The target was a transcription regulator TrmB N-terminal domain-containing protein from unclassified Theionarchaea.

Target sequence: MRFLMNENLCSKLQIDKMDEDRLLACLLSLNELESTVLFYLFSHPGSTTKEIAQAVDRHRSTIQKALEQLLSQGLALRKANSLSRGYAYTYAAISKKELKKSIVEDVKEWCKIIEEKLIA

Starting minibinder: SPEQEKRFFIDVYKEGVKLMNDTNERIQKSGKISKKSKKLAKRVFKLLKKLLKLFIKRTIALKQ

Backbone model:
């Protein structure tokens, strides 16, 4: 699970040529909207896409893309809830314990990569 | 609660900074790393701490 790191971009960086923009792109896995949705879900577990879209005042399709990114990064969970006429998805953030573990592990990986590249 | 969540992320930031400081200390004490690389490491970790701080601040501000 990668909260703060884009592995593909980080693997291609040359640290001696690093600038702030490239480092930021490497270290952030989430854009501003994705972060907003994640923290909304901490406060409102079990929200639907419609509820999130209304709360953050964005189109449903935009929120759906943000949710898909959170799911792909393992930062959110989706539950299918059976209805008489189909399914409704609800979303929740991972636990705070799991989130802390992910961030700390990403920082450890940053340190490892930097140390390895400086020695090599 | 919002106050507990704020504290949680401050603690995450502090732990991340400690990990970076411990790593930089190892680099600075190494006899196998050039003076040039030691100076680069200081600059890189200073930037990373700034970026982590900004990310954590943005995260806390969104919970306000």
């Amino acid at each position: 699970m990668r909260f703060l790191m884009n592995e593909n971009l980080c693997s291609k960086l040359q640290i001696d040529k690093m600038d702030e923009d490239r480092l930021l792109a490497c270290l952030l896995s989430l854009n501003e909207l994705e972060s907003t949705v994640l923290f909304y879900l901490f406060s409102h577990p079990g929200s639907t896409t419609k509820e999130i879209a209304q709360a953050v005042d964005r189109h449903r399709s935009t929120i759906q893309k943000a949710l898909e990114q959170l799911l792909s990064q393992g930062l959110a969970l989706r539950k299918a809830n059976s209805l008489s006429r189909g399914y409704a998805y609800t979303y929740a953030a991972i636990s705070k314990k799991e989130l802390k573990k992910s961030i700390v592990e990403d920082v450890k990986e940053w340190c490892k990569i930097i140390e390895e590249k400086l020695i090599a | 609660s919002p106050e507990q969540e704020k504290r949680f992320f401050i603690d995450v930031y502090k732990e991340g900074v400690k990990l970076m400081n411990d790593t930089n200390e190892r680099i600075q004490k190494s006899g196998k790393i050039s003076k040039k690389s030691k100076k680069l490491a200081k600059r890189v970790f200073k930037l990373l701490k700034k970026l982590l701080k900004l990310f954590i601040k943005r995260t806390i501000a969104l919970k306000q």

Every structure and outcome here reflects a computed view of the interface, and none was measured at the bench.

## Mutant 1: I33M and S37I

The pair I33M and S37I was predicted to be damaging relative to the starting design, which remained the incumbent. From the binder's loop, I33 had rested on target I119, while S37 in helix 2 had grazed target L118. The mutant could not be placed reliably on the target. Reshaping both side chains may have spoiled the fit at the end of that target helix.

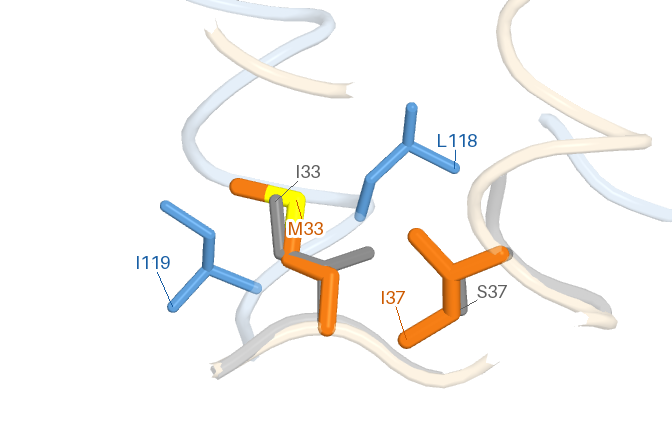
I33M and S37I overlaid on the earlier pose near target L118 and I119, with old side chains in gray, new ones in orange and target residues in blue. The close-ups each come from a single predicted structure, whose polar contacts are dashed; the text goes by what most predictions agree on, which may be fewer bonds.

## Mutant 2: F8L and F55S

Combining F8L with F55S was damaging in the prediction, and no dependable complex emerged. In helix 1, F8 had lain against target K96 and K100; in helix 2, F55 had met target F3, L4 and L28. Serine would leave that hydrophobic patch largely uncovered, a plausible cause, although the smaller side chain at position 8 could have contributed.

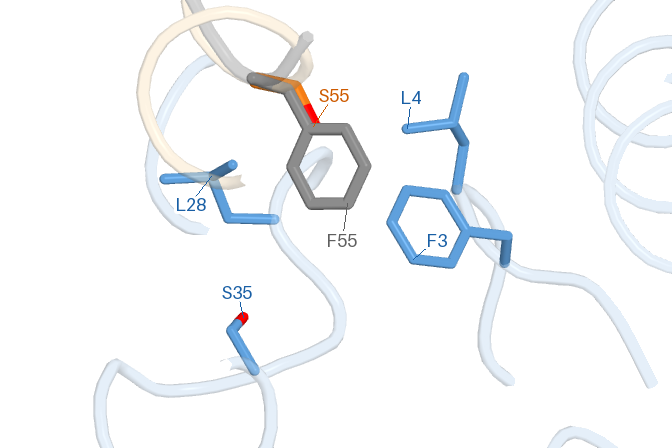
F55S beside target F3, L4, L28 and S35.

## Mutant 3: F9S and R26Q

F9S together with R26Q was predicted to be damaging. These positions lay toward opposite ends of helix 1, where F9 had contacted target F39 and L99 and R26 had formed a salt bridge with target E115. An aromatic ring and a charge went at once, and with the mutant's placement uncertain, their costs could not be separated.

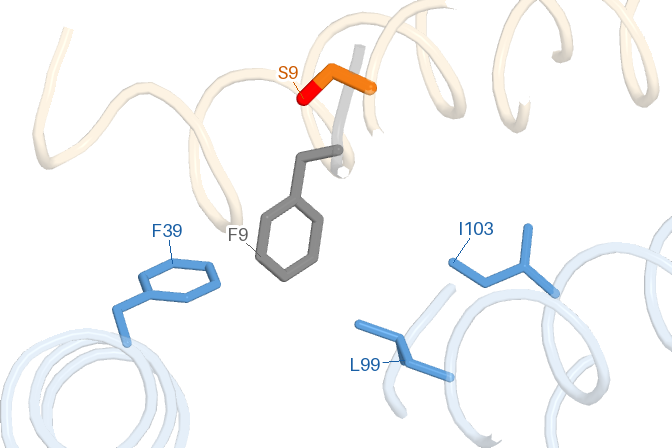
F9S with target F39, L99 and I103.

## Mutant 4: F45D and L47P

The helix 2 mutations F45D and L47P came out as damaging. Binder F45 had covered target C111 and I114, and L47 had leaned on target E20 and L23. The model found no convincing arrangement afterward. Either change could account for that, since aspartate is costly to bury against nonpolar side chains and proline interrupts a helix's backbone hydrogen bonds.

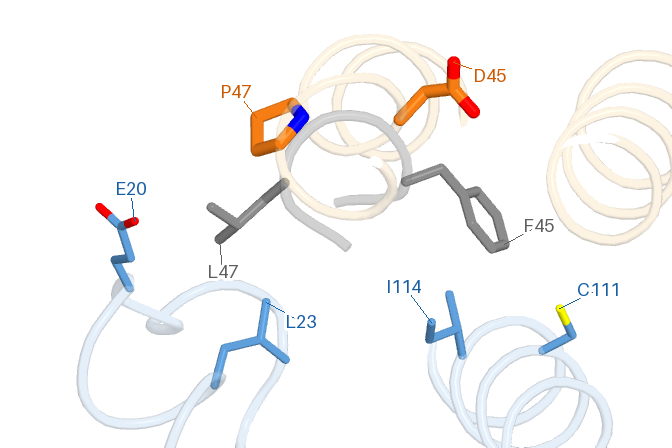
L47P and F45D superposed on the earlier pose, with target E20, L23, C111 and I114.

## Mutant 5: L40R and F55D

Introducing L40R and F55D had a damaging predicted effect and left the binder's position unresolved. Both helix 2 residues had made nonpolar contacts, L40 with target I15 and F55 with target F3, L4 and L28. As in mutant 2, a polar residue at 55 accompanied a setback, suggesting a need for hydrophobic bulk there, though again a second mutation shared the suspicion.

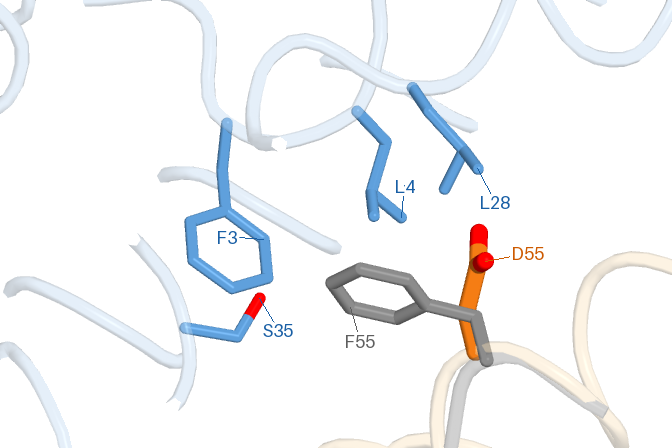
F55D laid onto the earlier pose among target F3, L4, L28 and S35.

## Mutant 6: V12L and S37L

V12L with S37L was predicted to be damaging. In helix 1, V12 had fitted against target K100 and I103, whereas binder S37 had only brushed target L118. Leucine added bulk at both sites, so crowding was a possible explanation, but there was no trustworthy mutant complex in which to check it.

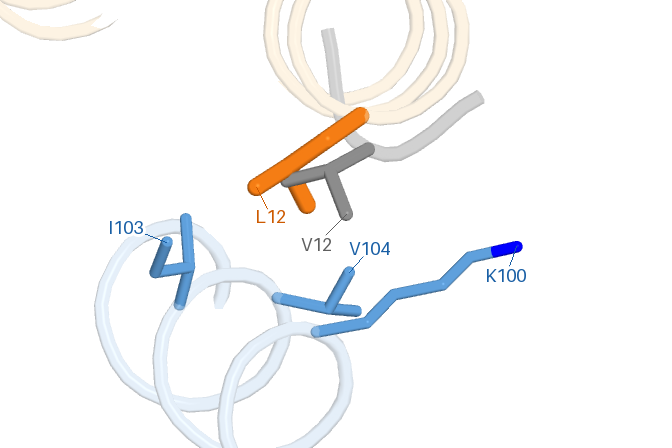
V12L next to target K100, I103 and V104.

## Mutant 7: L62T and K63Y

L62T and K63Y were predicted to be advantageous, and both passed into a new incumbent. At the end of helix 2, L62 had contacted target S35 and T36; T62 instead met target F39 and made a backbone hydrogen bond to target S43. Binder K63 had touched target F39 and hydrogen-bonded to its backbone and to S43, while Y63 only skimmed target F42 and K96.

Elsewhere, binder F9 gained target K96 and binder R58 gained target F39, as binder L47 lost target L23. The benefit may therefore have come from a reseating of the helix more than from either new side chain.

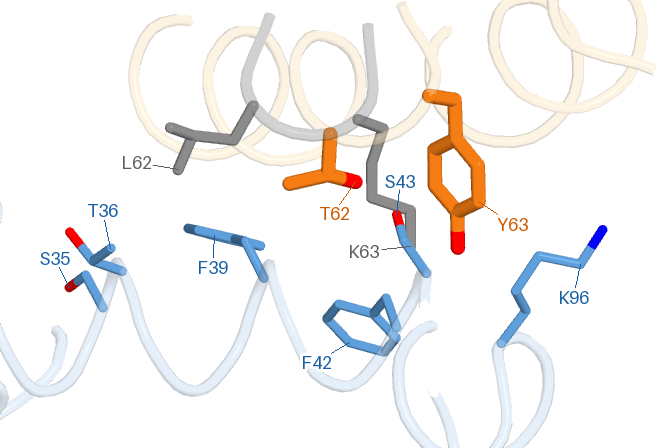
L62T and K63Y with target S35, T36, F39, F42, S43 and K96.

## Mutant 8: I56A and R58V

Against the new incumbent, I56A plus R58V was predicted to be severely damaging. In helix 2, I56 had made only glancing contact with target I103, and R58 had lain on target F39. No reliable complex was obtained. Those modest contacts hardly explained so large a drop; poorer packing within the binder, or valine's low helix propensity, may have played a part.

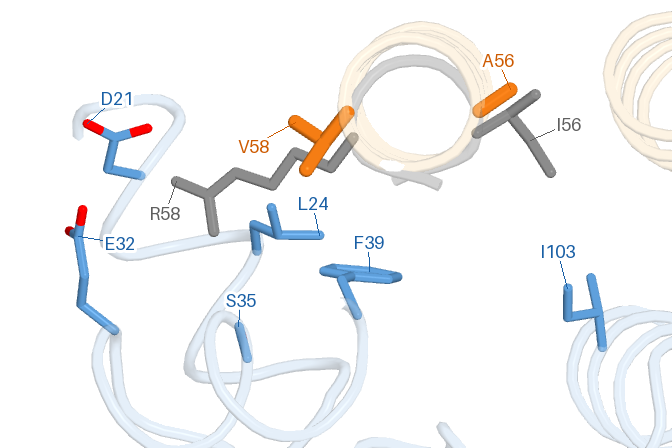
R58V and I56A overlaid on the earlier pose, with target residues including E32, F39 and I103.

## Mutant 9: E15L and L54K

E15L and L54K were tolerated, with essentially no predicted change, and the incumbent stayed. In helix 1, E15 had paired with target K100 and contacted V104; leucine lost the salt bridge and scarcely reached V104. Position 54 in helix 2 made no lasting target contact with either side chain. Target K96 exchanged contacts with binder E5 and F8 for ones with T62 and Y63, so gains and losses may have balanced.

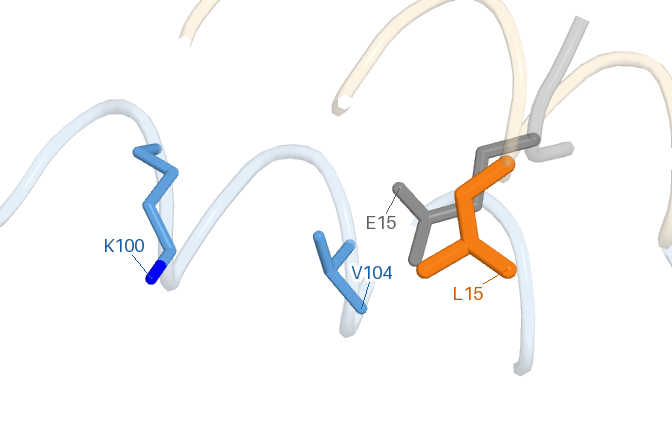
E15L alongside target K100 and V104.

## Mutant 10: F9V and M20W

The prediction for F9V with M20W was strongly damaging, with no well-defined docking. Along helix 1, F9 had contacted target K96 and L99, and M20 had sat against target V107 and C111. A rigid indole may not have fitted where flexible methionine did, but the effect of shrinking F9 could not be separated from it.

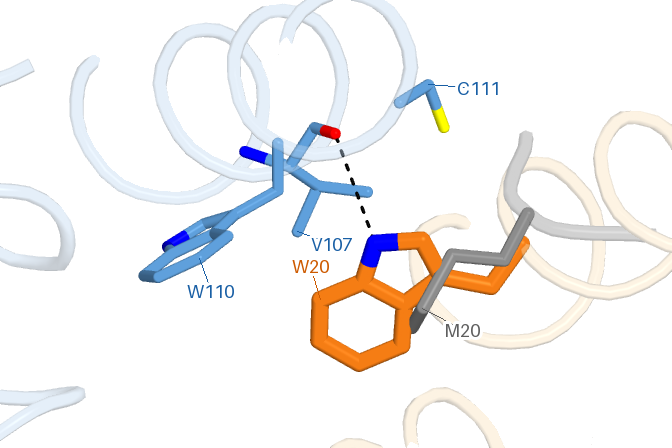
M20W with target V107, W110 and C111.

## Mutant 11: A41W and R43Y

A41W and R43Y were predicted to be highly damaging. Neither helix 2 position had done much at the interface: A41 just reached target L118, and R43 had no consistent partner. Lost contacts thus explained little, and the mutant's orientation was uncertain. Tryptophan may simply have needed more room than the alanine site offered.

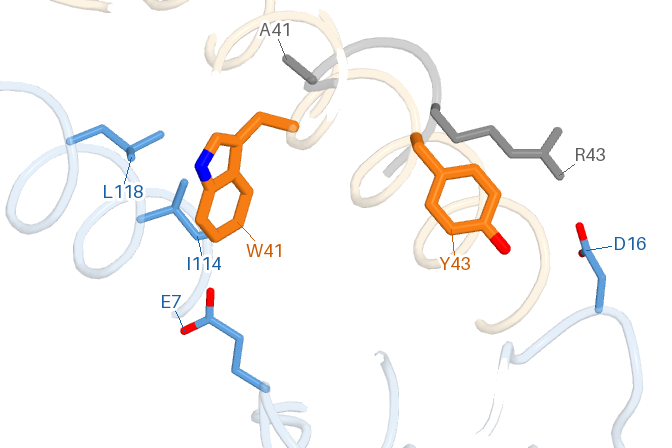
A41W and R43Y with target E7, D16, I114 and L118.

## Mutant 12: F9E and T59L

F9E paired with T59L was predicted to be tolerated, about level with the incumbent, and was not kept. Glutamate at binder position 9 gave up the ring's contacts with target K96 and L99, while L59 in helix 2 met target F39 as threonine had. Binder L40, V44 and L47 picked up target D16, M18 and L23, respectively, perhaps in compensation. F9 was evidently dispensable in this setting, which cautioned against blaming it alone for mutants 3 and 10.

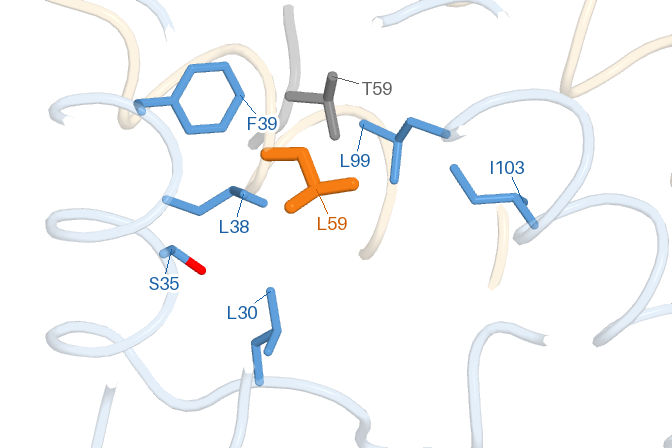
T59L amid target L30, S35, L38, F39, L99 and I103.

## Mutant 13: T23F and L47F

Together, T23F and L47F were damaging in the model. In helix 1, F23 kept threonine's partners, target C111 and E115. In helix 2, F47 made marginal contact with target L23, where leucine had held nothing steadily. Meanwhile binder M20 lost target C111 and binder I27 lost target E115, suggesting that the ring at 23 had wedged its neighbours away.

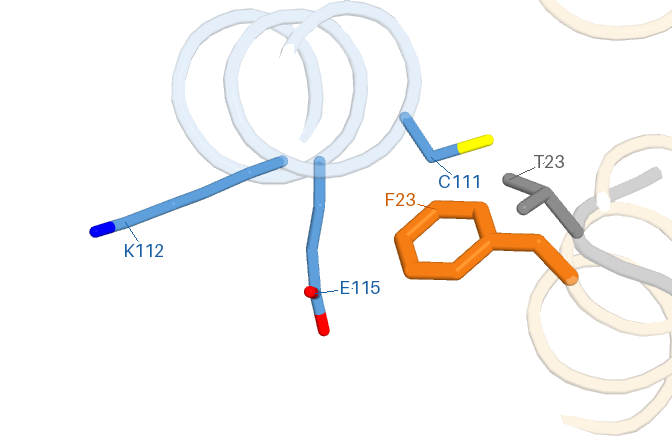
T23F near target C111, K112 and E115.

## Mutant 14: L51Y and L54K

L51Y with L54K was predicted to be strongly advantageous, and this mutant became the incumbent. In helix 2, L51 had contacted target L24 and L27, whereas tyrosine reached L28 and W110. Binder position 54, previously unengaged, now formed a salt bridge with target E32. Helix 1 adjusted too: E5 switched its salt bridge from target K96 to K100, and F9 gained target K100 and I103.

L54K had found no partner in mutant 9, so the tyrosine may have encouraged a seating that brought the lysine within reach of the glutamate. L51Y was never tested alone.

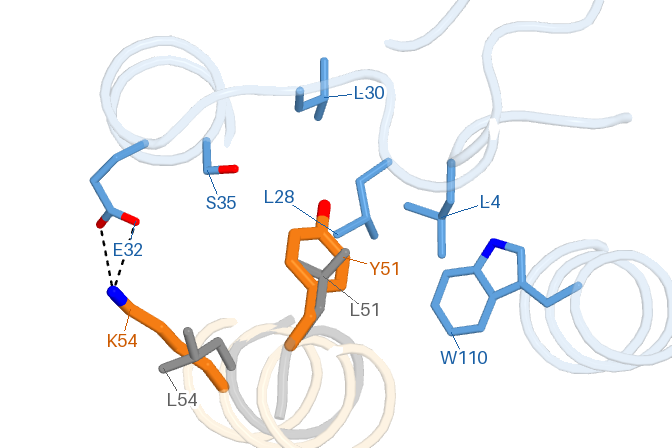
L51Y and L54K with target L4, L28, L30, E32, S35 and W110, the old binder superposed on the new pose.

## Mutant 15: F8E and L47R

Adding F8E and L47R was advantageous by prediction, and both were carried into the next incumbent. Binder F8 had rested against target K100, and glutamate turned that contact into a salt bridge. Binder R47 preserved leucine's contact with target L24, lay along E20, and formed salt bridges with E20 and D21. Arginine seemed suited to this site, offering a nonpolar stem to the leucine and a positive tip to the acids. Both mutations complemented target charges, so neither could take sole credit.

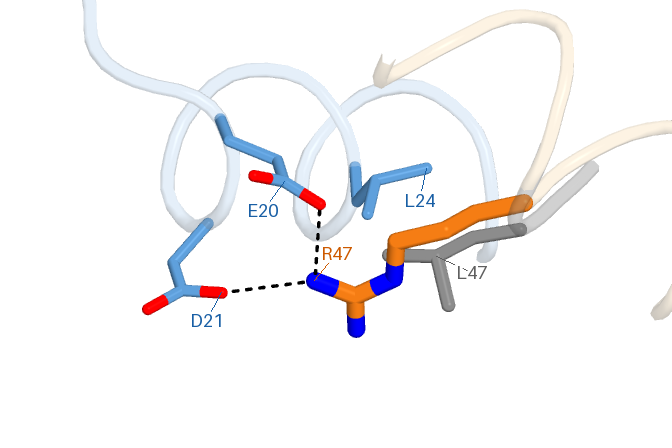
L47R beside target E20, D21 and L24.

## Mutant 16: L52V and R58F

L52V and R58F were predicted to be very damaging. In helix 2, L52 had lightly touched target I103 and V107, and valine contacted W110 instead. Binder F58 stayed on target F39 but could not reproduce arginine's salt bridge with E32. Binder R47 also lost its bridge to target D21. Weakened charge pairing along helix 2 was a likely contributor, though the valine may have shifted the packing as well.

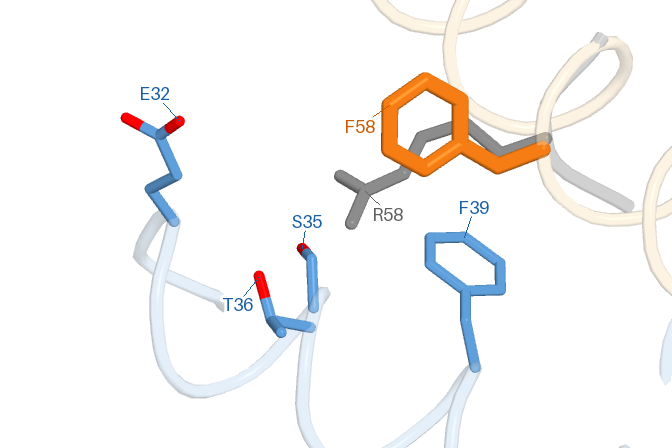
R58F with target E32, S35, T36 and F39.

## Mutant 17: E15L and T59V

The combination of E15L and T59V was tolerated, its predicted effect neutral, so the incumbent stood. Binder L15 contacted target V104 just as glutamate had. Binder V59 retained threonine's contact with target K96 and added F39 and L99, while binder E5 regained a salt bridge with target K100. These extra contacts brought no evident benefit.

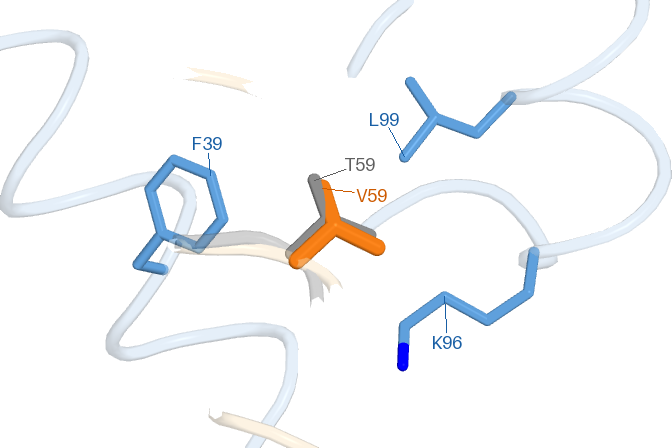
T59V among target F39, K96 and L99.

## Mutant 18: E15I and R26I

With E15I and R26I, the predicted effect was severely damaging, and the binder had no credible placement. In helix 1, E15 had touched target V104 and R26 had paired with target E115. Since position 15 had twice accepted leucine, suspicion fell on the loss of R26, also replaced in mutant 3. Still, isoleucine branches closer to the backbone than leucine and could have fitted poorly at 15.

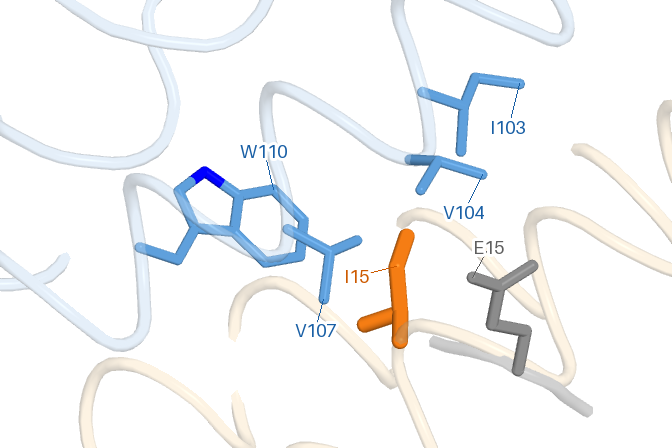
E15I laid onto the earlier pose by target I103, V104, V107 and W110.

## Mutant 19: L48D and Y63R

L48D alongside Y63R was predicted to be heavily damaging. Midway along helix 2, L48 had nestled among target L24, L27, L28 and W110. Aspartate held only W110, to which it hydrogen-bonded. Binder Y63 had lain on target K96, while arginine merely grazed F42, S43 and K96. A hydrogen bond was probably poor compensation for placing a charge in a hydrophobic cluster, although the looser helix end may have added to the cost.

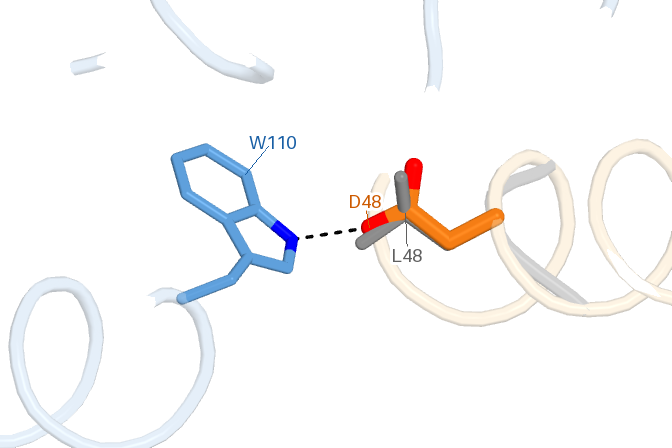
L48D and target W110, with the old binder overlaid on the new pose.

## The best design and what the target favored

The best design was mutant 15, which carried F8E, L47R, L51Y, L54K, L62T and K63Y. It was predicted to be far better than the start, with a confidently modelled interface.

Final sequence: SPEQEKREFIDVYKEGVKLMNDTNERIQKSGKISKKSKKLAKRVFKRLKKYLKKFIKRTIATYQ

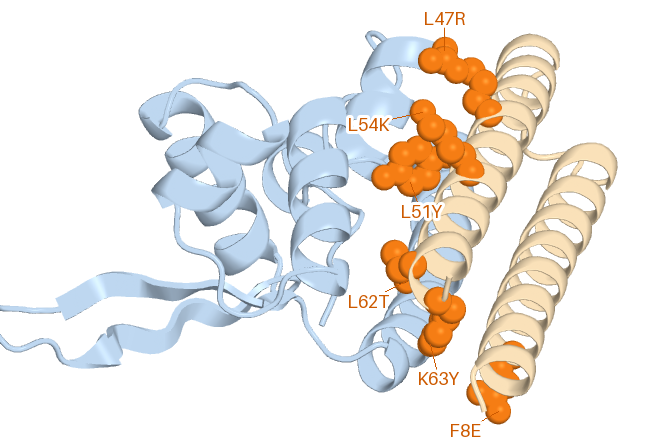
The whole final complex, with the target in pale blue, the binder in pale orange and side chains that differ from the start as orange spheres.

The predictions favored a hydrophobic face spread over both binder helices. On helix 1, V12, L19 and M20 followed the target helix through I103, V107 and C111. On helix 2, F45 covered target C111 and I114, L48 sat among target L24, L27, L28 and W110, Y51 reached target L4 and L28, and F55 lay in a patch including target F39, L99 and I103. At the tip, T62 and Y63 met target K96.

Around that face, the predictions favored complementary charges: an acid at binder position 8 for target K100, arginine at 26 for target E115, arginines at 43 and 47 for the target's E20 and D21 patch, and basic residues at 54 and 58 for target E32. Binder positions 15 and 59 accepted some nonpolar replacements without gain.

Because mutations came in pairs, the lessons for individual positions remained inferences. On that evidence, the predictions favored avoiding polar or acidic replacements at binder positions 45, 48 and 55, proline within helix 2, added bulk at 12, 20, 23, 37 and 41, and loss of the arginines at 26 and 58.